# Antibody Fv designs against an MTH865-like family protein

A leucine ends the chain of the target, an MTH865-like family protein, and lies in a binding site that also takes in the opposite terminus, parts of helices and a stretch of strand. The binder is an antibody Fv of 226 residues.

Target sequence: MTVRDDIHGQIVAGLKGAKFPINTPEELLAAFPAGADTTCRSGDLAVTAGEAGKLLTAADFPFKDAKQVADTIVDRAGL

Starting design: VH: QVQLVQSGAEVRKPGASVKVSCKASGDSVKYTRISWVRQAPGQGLEWMGGIILVLGKANYAQAFQGRVTITANESTSTAYMELSSLRSEDTAIYYCARKRPKDTALPYWGAGTLVTVSS VL: DIQMTQSPSTLSASIGDRVTITCRASEGIDNELAWYQQKPGKAPKLLIYKSSTLQSGAPSRFSGSGSGTDFTLTISSLQPDDFATYYCQQVYSLPSTFGGGTKLEIK

Folding the sequences together gives this model.
Amino acid sequence: MTVRDDIHGQIVAGLKGAKFPINTPEELLAAFPAGADTTCRSGDLAVTAGEAGKLLTAADFPFKDAKQVADTIVDRAGL
Amino acid sequence: QVQLVQSGAEVRKPGASVKVSCKASGDSVKYTRISWVRQAPGQGLEWMGGIILVLGKANYAQAFQGRVTITANESTSTAYMELSSLRSEDTAIYYCARKRPKDTALPYWGAGTLVTVSS
Amino acid sequence: DIQMTQSPSTLSASIGDRVTITCRASEGIDNELAWYQQKPGKAPKLLIYKSSTLQSGAPSRFSGSGSGTDFTLTISSLQPDDFATYYCQQVYSLPSTFGGGTKLEIK
Repeated sequence: MTVRDDIHGQIVAGLKGAKFPINTPEELLAAFPAGADTTCRSGDLAVTAGEAGKLLTAADFPFKDAKQVADTIVDRAGL
Repeated sequence: QVQLVQSGAEVRKPGASVKVSCKASGDSVKYTRISWVRQAPGQGLEWMGGIILVLGKANYAQAFQGRVTITANESTSTAYMELSSLRSEDTAIYYCARKRPKDTALPYWGAGTLVTVSS
Repeated sequence: DIQMTQSPSTLSASIGDRVTITCRASEGIDNELAWYQQKPGKAPKLLIYKSSTLQSGAPSRFSGSGSGTDFTLTISSLQPDDFATYYCQQVYSLPSTFGGGTKLEIK
């Protein structure tokens, strides 16, 4: 499993219970199990949801599903 | 056009530190990881660590943990690698390399920076 | 960490020869293996990624195969430009790791 696939899958899983569409950064962070502190790991790489929020802009919202969130984050992180 | 431009050769004494820069340019440079790979004379390639450029989030090979610090300046698209407590065996060419956004391999390499550690 | 064992460490061959270099991973890495060519004083150059996909601009005489733990790089007919050192790299997990290299020399 590549770093990209590993992180992508963790984001999707972390948003399993979320209600979409998600309209704001605050709603997105609240949808993760530990909010901004929710951490995705692959090997020695660890990125929190709060850190990943630096990759998103207001124009990205609303998000229609967990896959769209995960795609956007991993693409912009260069994973 | 993807380019990685590295800073010039350095000479240091044992116990000192060195900081090498790598300026990235081209499409999608903002959304990429920069890896640092070194090669001692007559030796193979050794992955040192990498950084997610826009996040400034670095990760390191265990052999370099505690001695290497990888940082970034997003506004200039520049990554830095600092190696401290230098020893003669740290004499090497230090490369930066970059992946494409969705690929895992390293198609883009800098020309390398020679760091010589001698007493 | 995933260790990459590359063989042989040195290979002597003549122009026109078919050359095979192998790389073995200490655990399964699917197809997440890259091959690089490096000439003295130059940065490594990507040849093959995803085990068997030829990088744009690489000569078609280079091919790669394998999955899981056992991988090969093949040069179908050796040219003068191919005398270099070759490295495999696993890009499956962090930390990423390189093989020890294969120096391809003129016989």

All structures and outcomes here come from prediction, not measurement, and real binding may differ. Binder residues are marked HC (heavy chain) or LC (light chain) and numbered sequentially along each chain; unmarked residues belong to the target.

In the starting model, HC Ile52, HC Val54 and HC Leu55 of CDR-H2 cover a largely hydrophobic patch that includes the target's Leu45, Leu55 and Ala77. HC Lys57 pairs with Glu51, HC Lys99 hydrogen-bonds to the Gly78 backbone, and the light chain holds the target's N-terminus.

## Round 1. HC p.Pro101Glu and LC p.Leu94Asn

Predicted binding is about the same with HC p.Pro101Glu and LC p.Leu94Asn. HC Pro101, in CDR-H3, has no steady contact, whereas the glutamate lies against Asp75, where like charges may cancel any benefit of packing. In CDR-L3, asparagine rests on Val3 as leucine does. The starting sequence remains the best design so far.

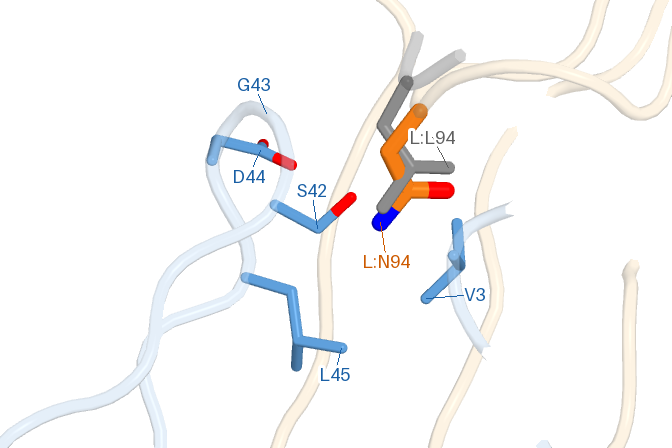
LC p.Leu94Asn beside Val3 and Ser42 to Leu45, with the old side chain in gray, the new one in orange and target residues in blue. The close-ups each come from a single predicted structure, whose polar contacts are dashed; some don't hold up in repeat predictions, and the text doesn't count them.

## Round 2. HC p.Lys57Arg and LC p.Tyr92Asp

HC p.Lys57Arg with LC p.Tyr92Asp leaves computed binding essentially level, and neither is kept. Arginine preserves the lysine's salt bridge with Glu51 and hydrogen bond to the Ala46 backbone, as suits another long, positive side chain, but packs on Leu45 instead of Glu51. In CDR-L3, aspartate retains the tyrosine's packing and hydrogen bond at Met1, suggesting that a ring is dispensable there. HC Leu55 loses contact with Lys54.

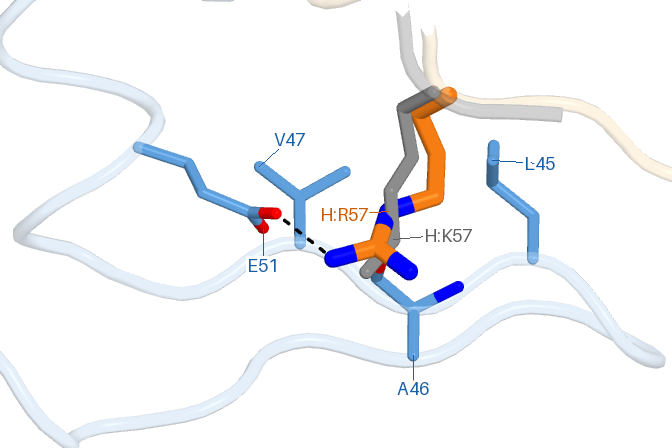
HC p.Lys57Arg with Leu45, Ala46, Val47 and Glu51.

## Round 3. HC p.Leu55Trp and HC p.Pro101Thr

The design carrying HC p.Leu55Trp and HC p.Pro101Thr is predicted to bind worse. It cannot be placed reliably on the target, so its contacts are unknown. HC Leu55 normally sits against Lys54 and Leu55 on a target helix, where tryptophan may be too bulky, although replacing the proline could also alter CDR-H3.

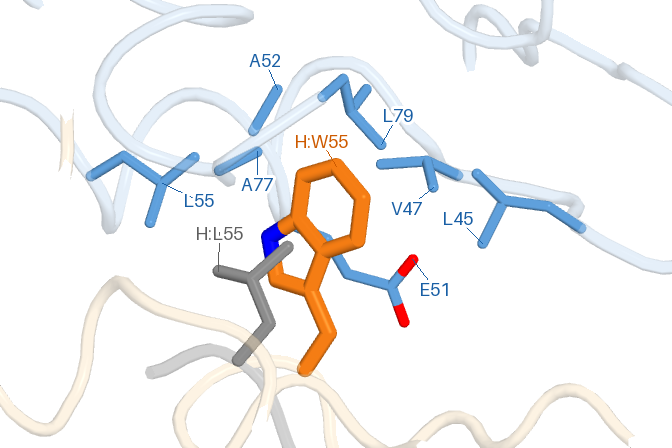
HC p.Leu55Trp among target residues including Val47, Glu51, Leu55 and Ala77.

## Round 4. HC p.Lys57Tyr and HC p.Pro101Gln

Computed binding goes down with HC p.Lys57Tyr and HC p.Pro101Gln, and the complex has no dependable arrangement. Tyrosine lacks the charge with which HC Lys57 pairs with Glu51. That loss is a plausible cause, though the glutamine, replacing a proline without steady contacts, may contribute.

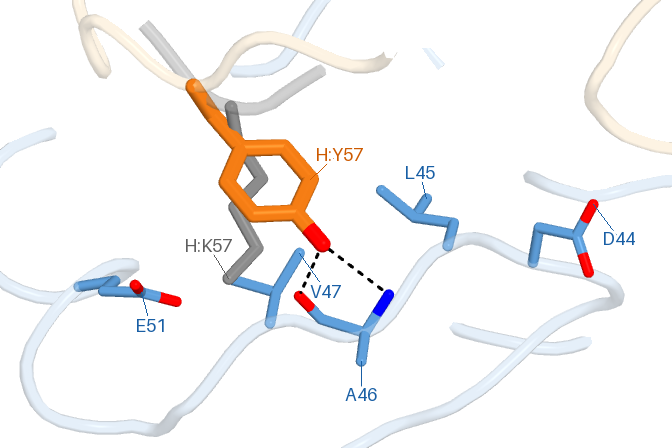
HC p.Lys57Tyr beside Asp44 to Val47 and Glu51.

## Round 5. HC p.Lys57Ala and HC p.Asn59Arg

Combining HC p.Lys57Ala and HC p.Asn59Arg gives weaker predicted binding. Alanine can offer neither the salt bridge to Glu51 nor a side-chain hydrogen bond to Ala46. Further along CDR-H2, arginine replaces an asparagine that only grazes Asp44 and Leu45. The binding geometry is uncertain, but a nearby positive charge apparently does not rescue this combination.

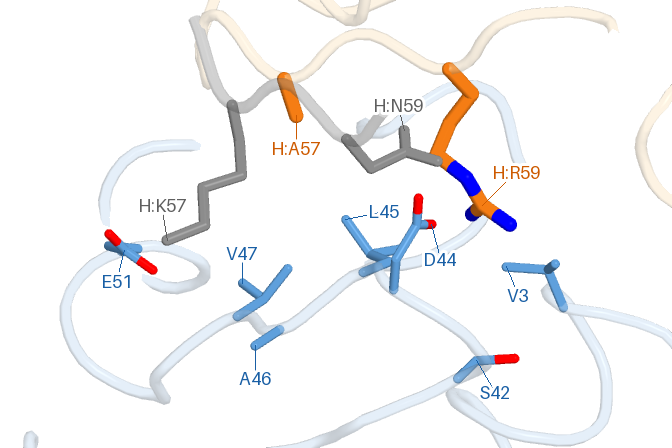
HC p.Lys57Ala and HC p.Asn59Arg near Asp44, Leu45, Ala46 and Glu51.

## Round 6. HC p.Leu55Ala and LC p.Glu32Leu

With HC p.Leu55Ala and LC p.Glu32Leu, the Fv is predicted to bind worse and finds no clear position. Alanine removes most of the side chain that covers the target's Lys54 and Leu55. In CDR-L1, a hydrophobic residue replaces the glutamate resting on polar Thr2. Either change could weaken the interface.

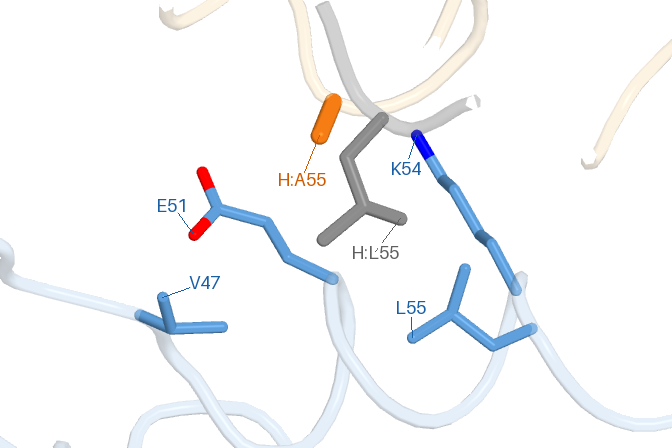
HC p.Leu55Ala facing Val47, Glu51, Lys54 and Leu55 of the target.

## Round 7. HC p.Tyr31Gly and HC p.Asn59Arg

After HC p.Tyr31Gly and HC p.Asn59Arg, predicted binding is weaker, with no trustworthy model of the complex. Glycine removes the CDR-H1 ring that lies on Arg76 and may loosen the loop. However, the arginine, replacing the asparagine near Asp44 and Leu45, also features in round 5 and could be a liability itself.

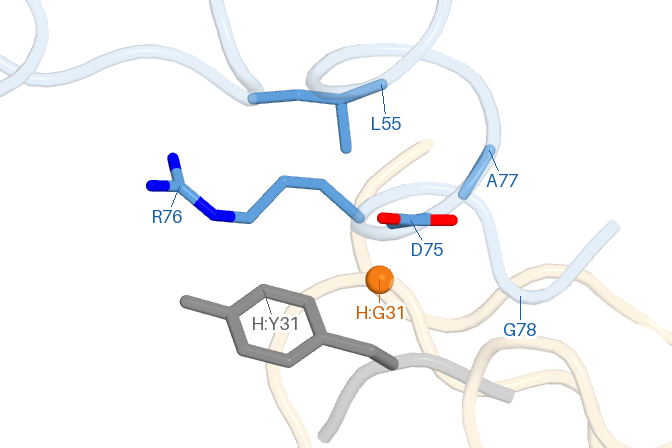
HC p.Tyr31Gly with the target's Leu55 and Asp75 to Gly78.

## Round 8. HC p.Leu55Gly and LC p.Leu94Gly

HC p.Leu55Gly and LC p.Leu94Gly together send computed binding down. The heavy-chain leucine packs on the target's Lys54 and Leu55, and the light-chain leucine on Val3. Glycines remove both side chains and add flexibility, which may explain why the docking becomes uncertain.

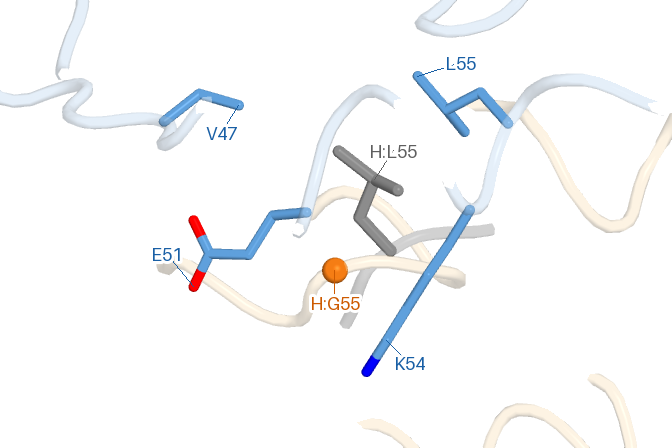
HC p.Leu55Gly opposite the target's Val47, Glu51, Lys54 and Leu55.

## Round 9. HC p.Arg33Tyr and HC p.Leu55Phe

The pair HC p.Arg33Tyr and HC p.Leu55Phe is predicted to bind worse, and its orientation is unresolved. HC Arg33, in CDR-H1, only brushes Ala77, Gly78 and Leu79, and tyrosine may be no better suited to that space. Phenylalanine keeps HC position 55 hydrophobic, but its flat ring may fit the target helix less well than a branched leucine.

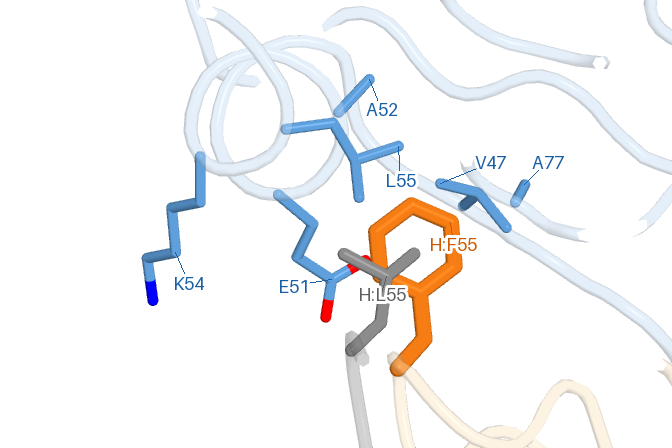
HC p.Leu55Phe near target residues including Val47, Glu51, Lys54 and Leu55.

## Round 10. HC p.Leu55Gln and LC p.Pro95His

Predicted binding is weaker for HC p.Leu55Gln with LC p.Pro95His, and no convincing complex emerges. Glutamine is close to leucine in size but brings a polar amide to a greasy contact with the target's Leu55. LC Pro95 makes no lasting contact, yet its replacement could reshape CDR-L3.

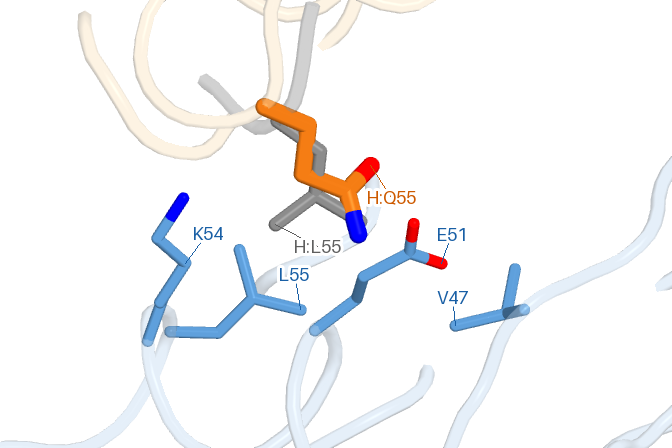
HC p.Leu55Gln with the target's Val47, Glu51, Lys54 and Leu55.

## Round 11. HC p.Lys57Met and LC p.Glu32Gln

Computed binding goes down when HC p.Lys57Met accompanies LC p.Glu32Gln, and the placement is again unreliable. Methionine has much of lysine's reach without the amino group for Glu51 and the Ala46 backbone, while glutamine is a mild change beside Thr2. Every uncharged replacement of HC Lys57 so far belongs to a poorer design, unlike arginine. This suggests that the charge matters, although none is tested alone.

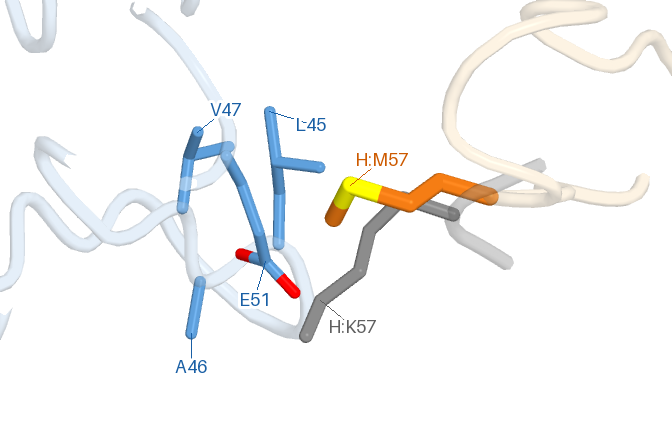
HC p.Lys57Met alongside Leu45, Ala46, Val47 and Glu51.

## Round 12. HC p.Tyr31Phe and LC p.Asp30Tyr

HC p.Tyr31Phe and LC p.Asp30Tyr produce no clear change in predicted binding. Phenylalanine keeps the packing on Arg76 and also reaches the target's Leu55, so the tyrosine hydroxyl seems unnecessary. LC position 30, in CDR-L1, has no steady contact with either residue, while LC Tyr92 gains packing on Thr2. The starting sequence is still the best design so far.

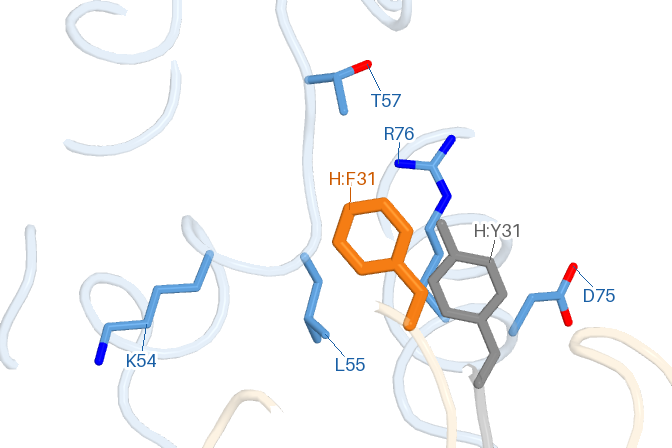
HC p.Tyr31Phe near target residues including Leu55, Asp75 and Arg76.

## Round 13. HC p.Thr32Ser and HC p.Lys102Arg

With HC p.Thr32Ser and HC p.Lys102Arg, computed binding goes up. In CDR-H3, the lysine only skims Arg4 and Asp75, whereas arginine forms a salt bridge with Asp75 and its backbone hydrogen-bonds to that of Leu79. HC Pro101 now packs on Asp75 too. The broad guanidinium group may engage the carboxylate well enough to offset the like charge of nearby Arg4.

In CDR-H1, serine gives up the threonine's faint contact with Ala77 and Gly78. The arginine is the more visible explanation, but the swaps are not separated. Both enter the best design so far.

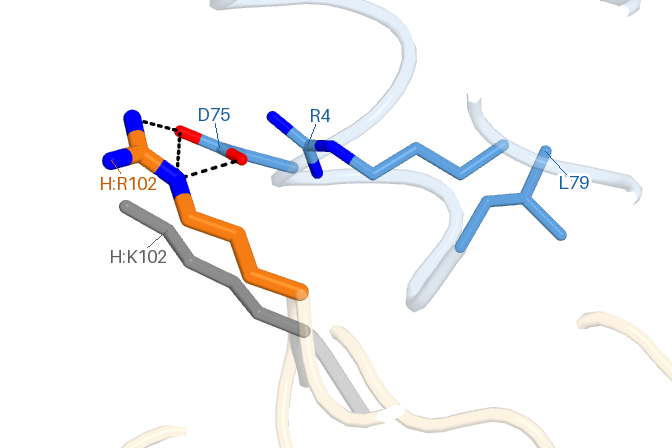
HC p.Lys102Arg with Arg4, Asp75 and Leu79.

## Round 14. HC p.Ile52Met and HC p.Pro101Tyr

Adding HC p.Ile52Met and HC p.Pro101Tyr yields a design predicted to bind worse than that of round 13, with an ill-defined complex. HC Ile52 packs on Leu45 and Ala77, where a flexible methionine may fit less snugly. Tyrosine replaces a proline that now touches Asp75 and could disturb the neighboring HC Arg102. Neither swap is retained.

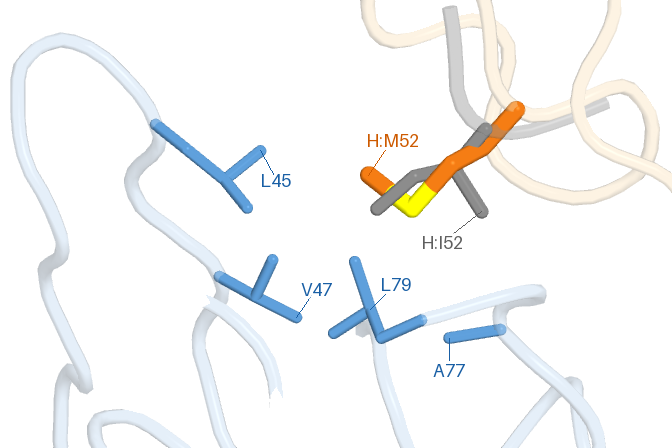
HC p.Ile52Met among Leu45, Val47, Ala77 and Leu79.

## Round 15. HC p.Arg33Ser and HC p.Thr104Pro

Predicted binding is stronger with HC p.Arg33Ser and HC p.Thr104Pro. Where the arginine makes only glancing contact, serine hydrogen-bonds to the backbone of Ala77 and Gly78. A small hydroxyl side chain plausibly lets the target's C-terminal segment settle closer. The proline lightly touches Thr2, with which the threonine has no steady contact, and may stiffen CDR-H3.

Elsewhere, HC Lys99 gains packing on Leu79 and LC Tyr92 gains a backbone-to-backbone hydrogen bond with Thr2, while HC Pro101 leaves Asp75. Both swaps are carried forward, with their individual shares unknown.

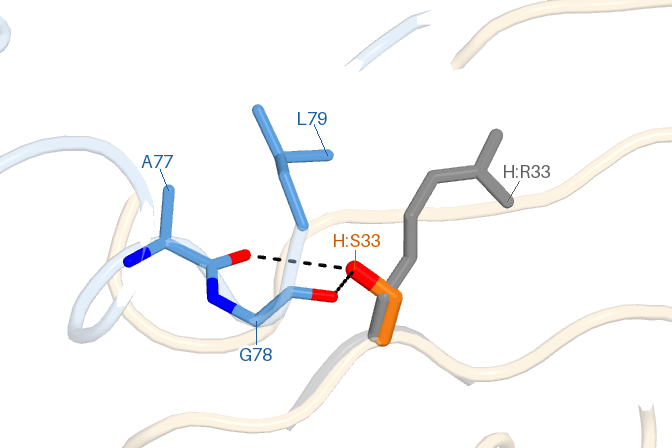
HC p.Arg33Ser beside Ala77, Gly78 and Leu79.

## Round 16. HC p.Ser33Glu and LC p.Tyr92Arg

HC p.Ser33Glu with LC p.Tyr92Arg brings computed binding down relative to round 15. Glutamate loses the serine's hydrogen bonds and merely grazes Gly78 and Leu79, and HC Leu55 slips off Lys54. The arginine keeps the tyrosine's contacts with Met1 and Thr2 and adds packing on Thr2. The glutamate is therefore the likelier cause, consistent with a preference for a small residue at HC position 33. The pair is dropped.

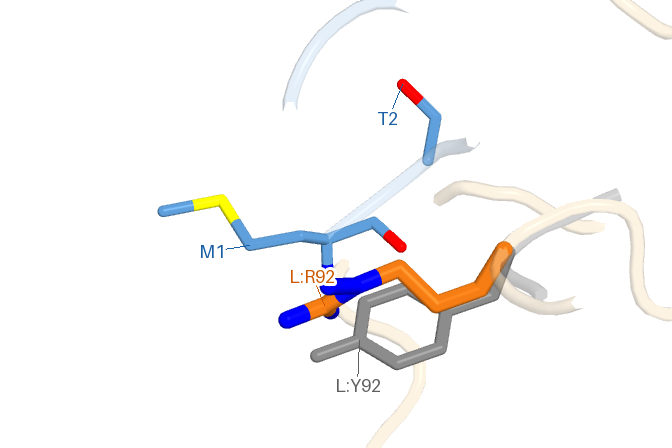
LC p.Tyr92Arg with Met1 and Thr2.

## Round 17. HC p.Val54Leu and LC p.Gln55Glu

The design with HC p.Val54Leu and LC p.Gln55Glu is predicted to bind far better and becomes the best design so far. Like valine, the new CDR-H2 leucine packs on the target's Leu55, and its extra carbon may fill that contact more fully. LC position 55, in CDR-L2, has no steady contact before or after. HC Ser33 loses its hydrogen bond to Ala77 but keeps the one to Gly78. These contacts do not explain so large a gain, and neither swap can be credited alone.

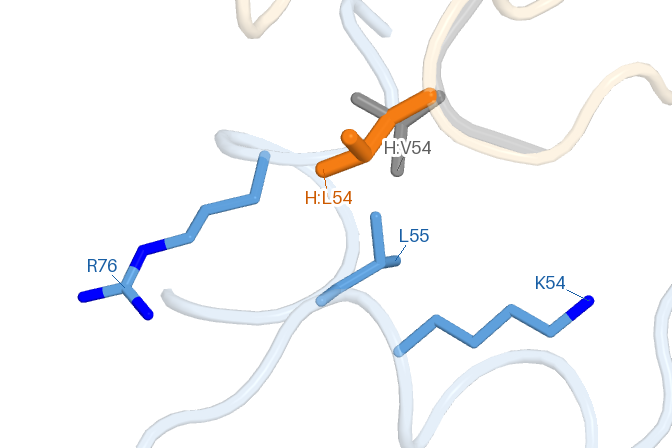
HC p.Val54Leu facing the target's Lys54, Leu55 and Arg76.

## Round 18. HC p.Tyr31His and HC p.Leu55Met

Predicted binding is far weaker after HC p.Tyr31His and HC p.Leu55Met, and both are discarded. Histidine still rests on Arg76, though with a smaller, more polar ring. HC Leu55 by now packs on the target's Val47, Lys54 and Leu55; methionine keeps Val47 and Leu55 but trades Lys54 for Glu51. A poorer fit at either position is possible, although the contact changes are modest for such a drop.

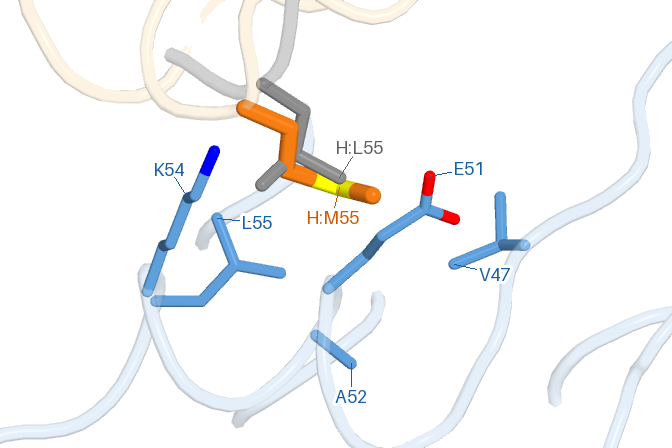
HC p.Leu55Met near target residues including Val47, Glu51, Lys54 and Leu55.

## What the predictions favor

The best design overall is that of round 17, which has a confidently modelled interface and is predicted to bind far better than the start. It carries HC p.Thr32Ser, HC p.Arg33Ser, HC p.Val54Leu, HC p.Lys102Arg, HC p.Thr104Pro and LC p.Gln55Glu.

Final design: VH: QVQLVQSGAEVRKPGASVKVSCKASGDSVKYSSISWVRQAPGQGLEWMGGIILLLGKANYAQAFQGRVTITANESTSTAYMELSSLRSEDTAIYYCARKRPRDPALPYWGAGTLVTVSS VL: DIQMTQSPSTLSASIGDRVTITCRASEGIDNELAWYQQKPGKAPKLLIYKSSTLESGAPSRFSGSGSGTDFTLTISSLQPDDFATYYCQQVYSLPSTFGGGTKLEIK

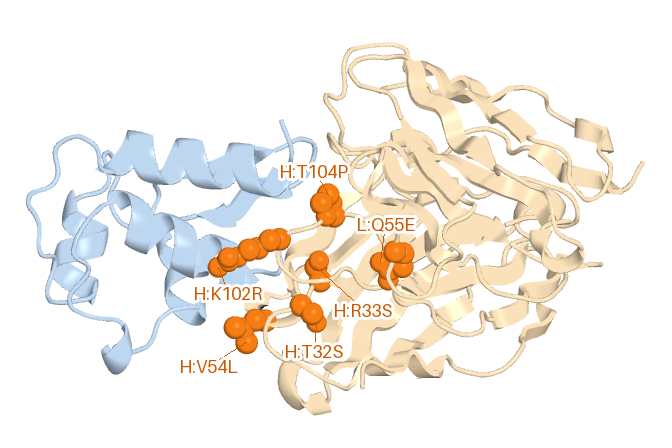
The whole final complex, with the target in pale blue, the binder in pale orange and side chains that differ from the start as orange spheres.

Because every round pairs its swaps, preferences at single positions are inferences. The predictions favor branched aliphatic residues in CDR-H2: HC Ile52 on Leu45 and Ala77, HC Leu54 on the target's Leu55, and HC Leu55 across Val47, Lys54 and Leu55. Beside them, HC position 57 appears to need lysine or arginine for Glu51 and the Ala46 backbone, while HC Asn59 and the framework backbone of HC Tyr60 meet Asp44.

At the target's C-terminal end, the models favor tyrosine or phenylalanine at HC position 31 against Arg76, a small serine at HC position 33 with HC Lys99 for the Gly78 backbone, and HC Arg102 for Asp75. The light-chain contacts with the N-terminus look more tolerant, since LC position 92 holds Met1 with quite different side chains.

The predictions argue against replacing HC Leu55, whether with a smaller, aromatic, polar or unbranched residue, and against removing the charge at HC position 57. They also disfavor bulky or acidic side chains at HC position 33, and glycine or histidine in place of the ring that covers Arg76.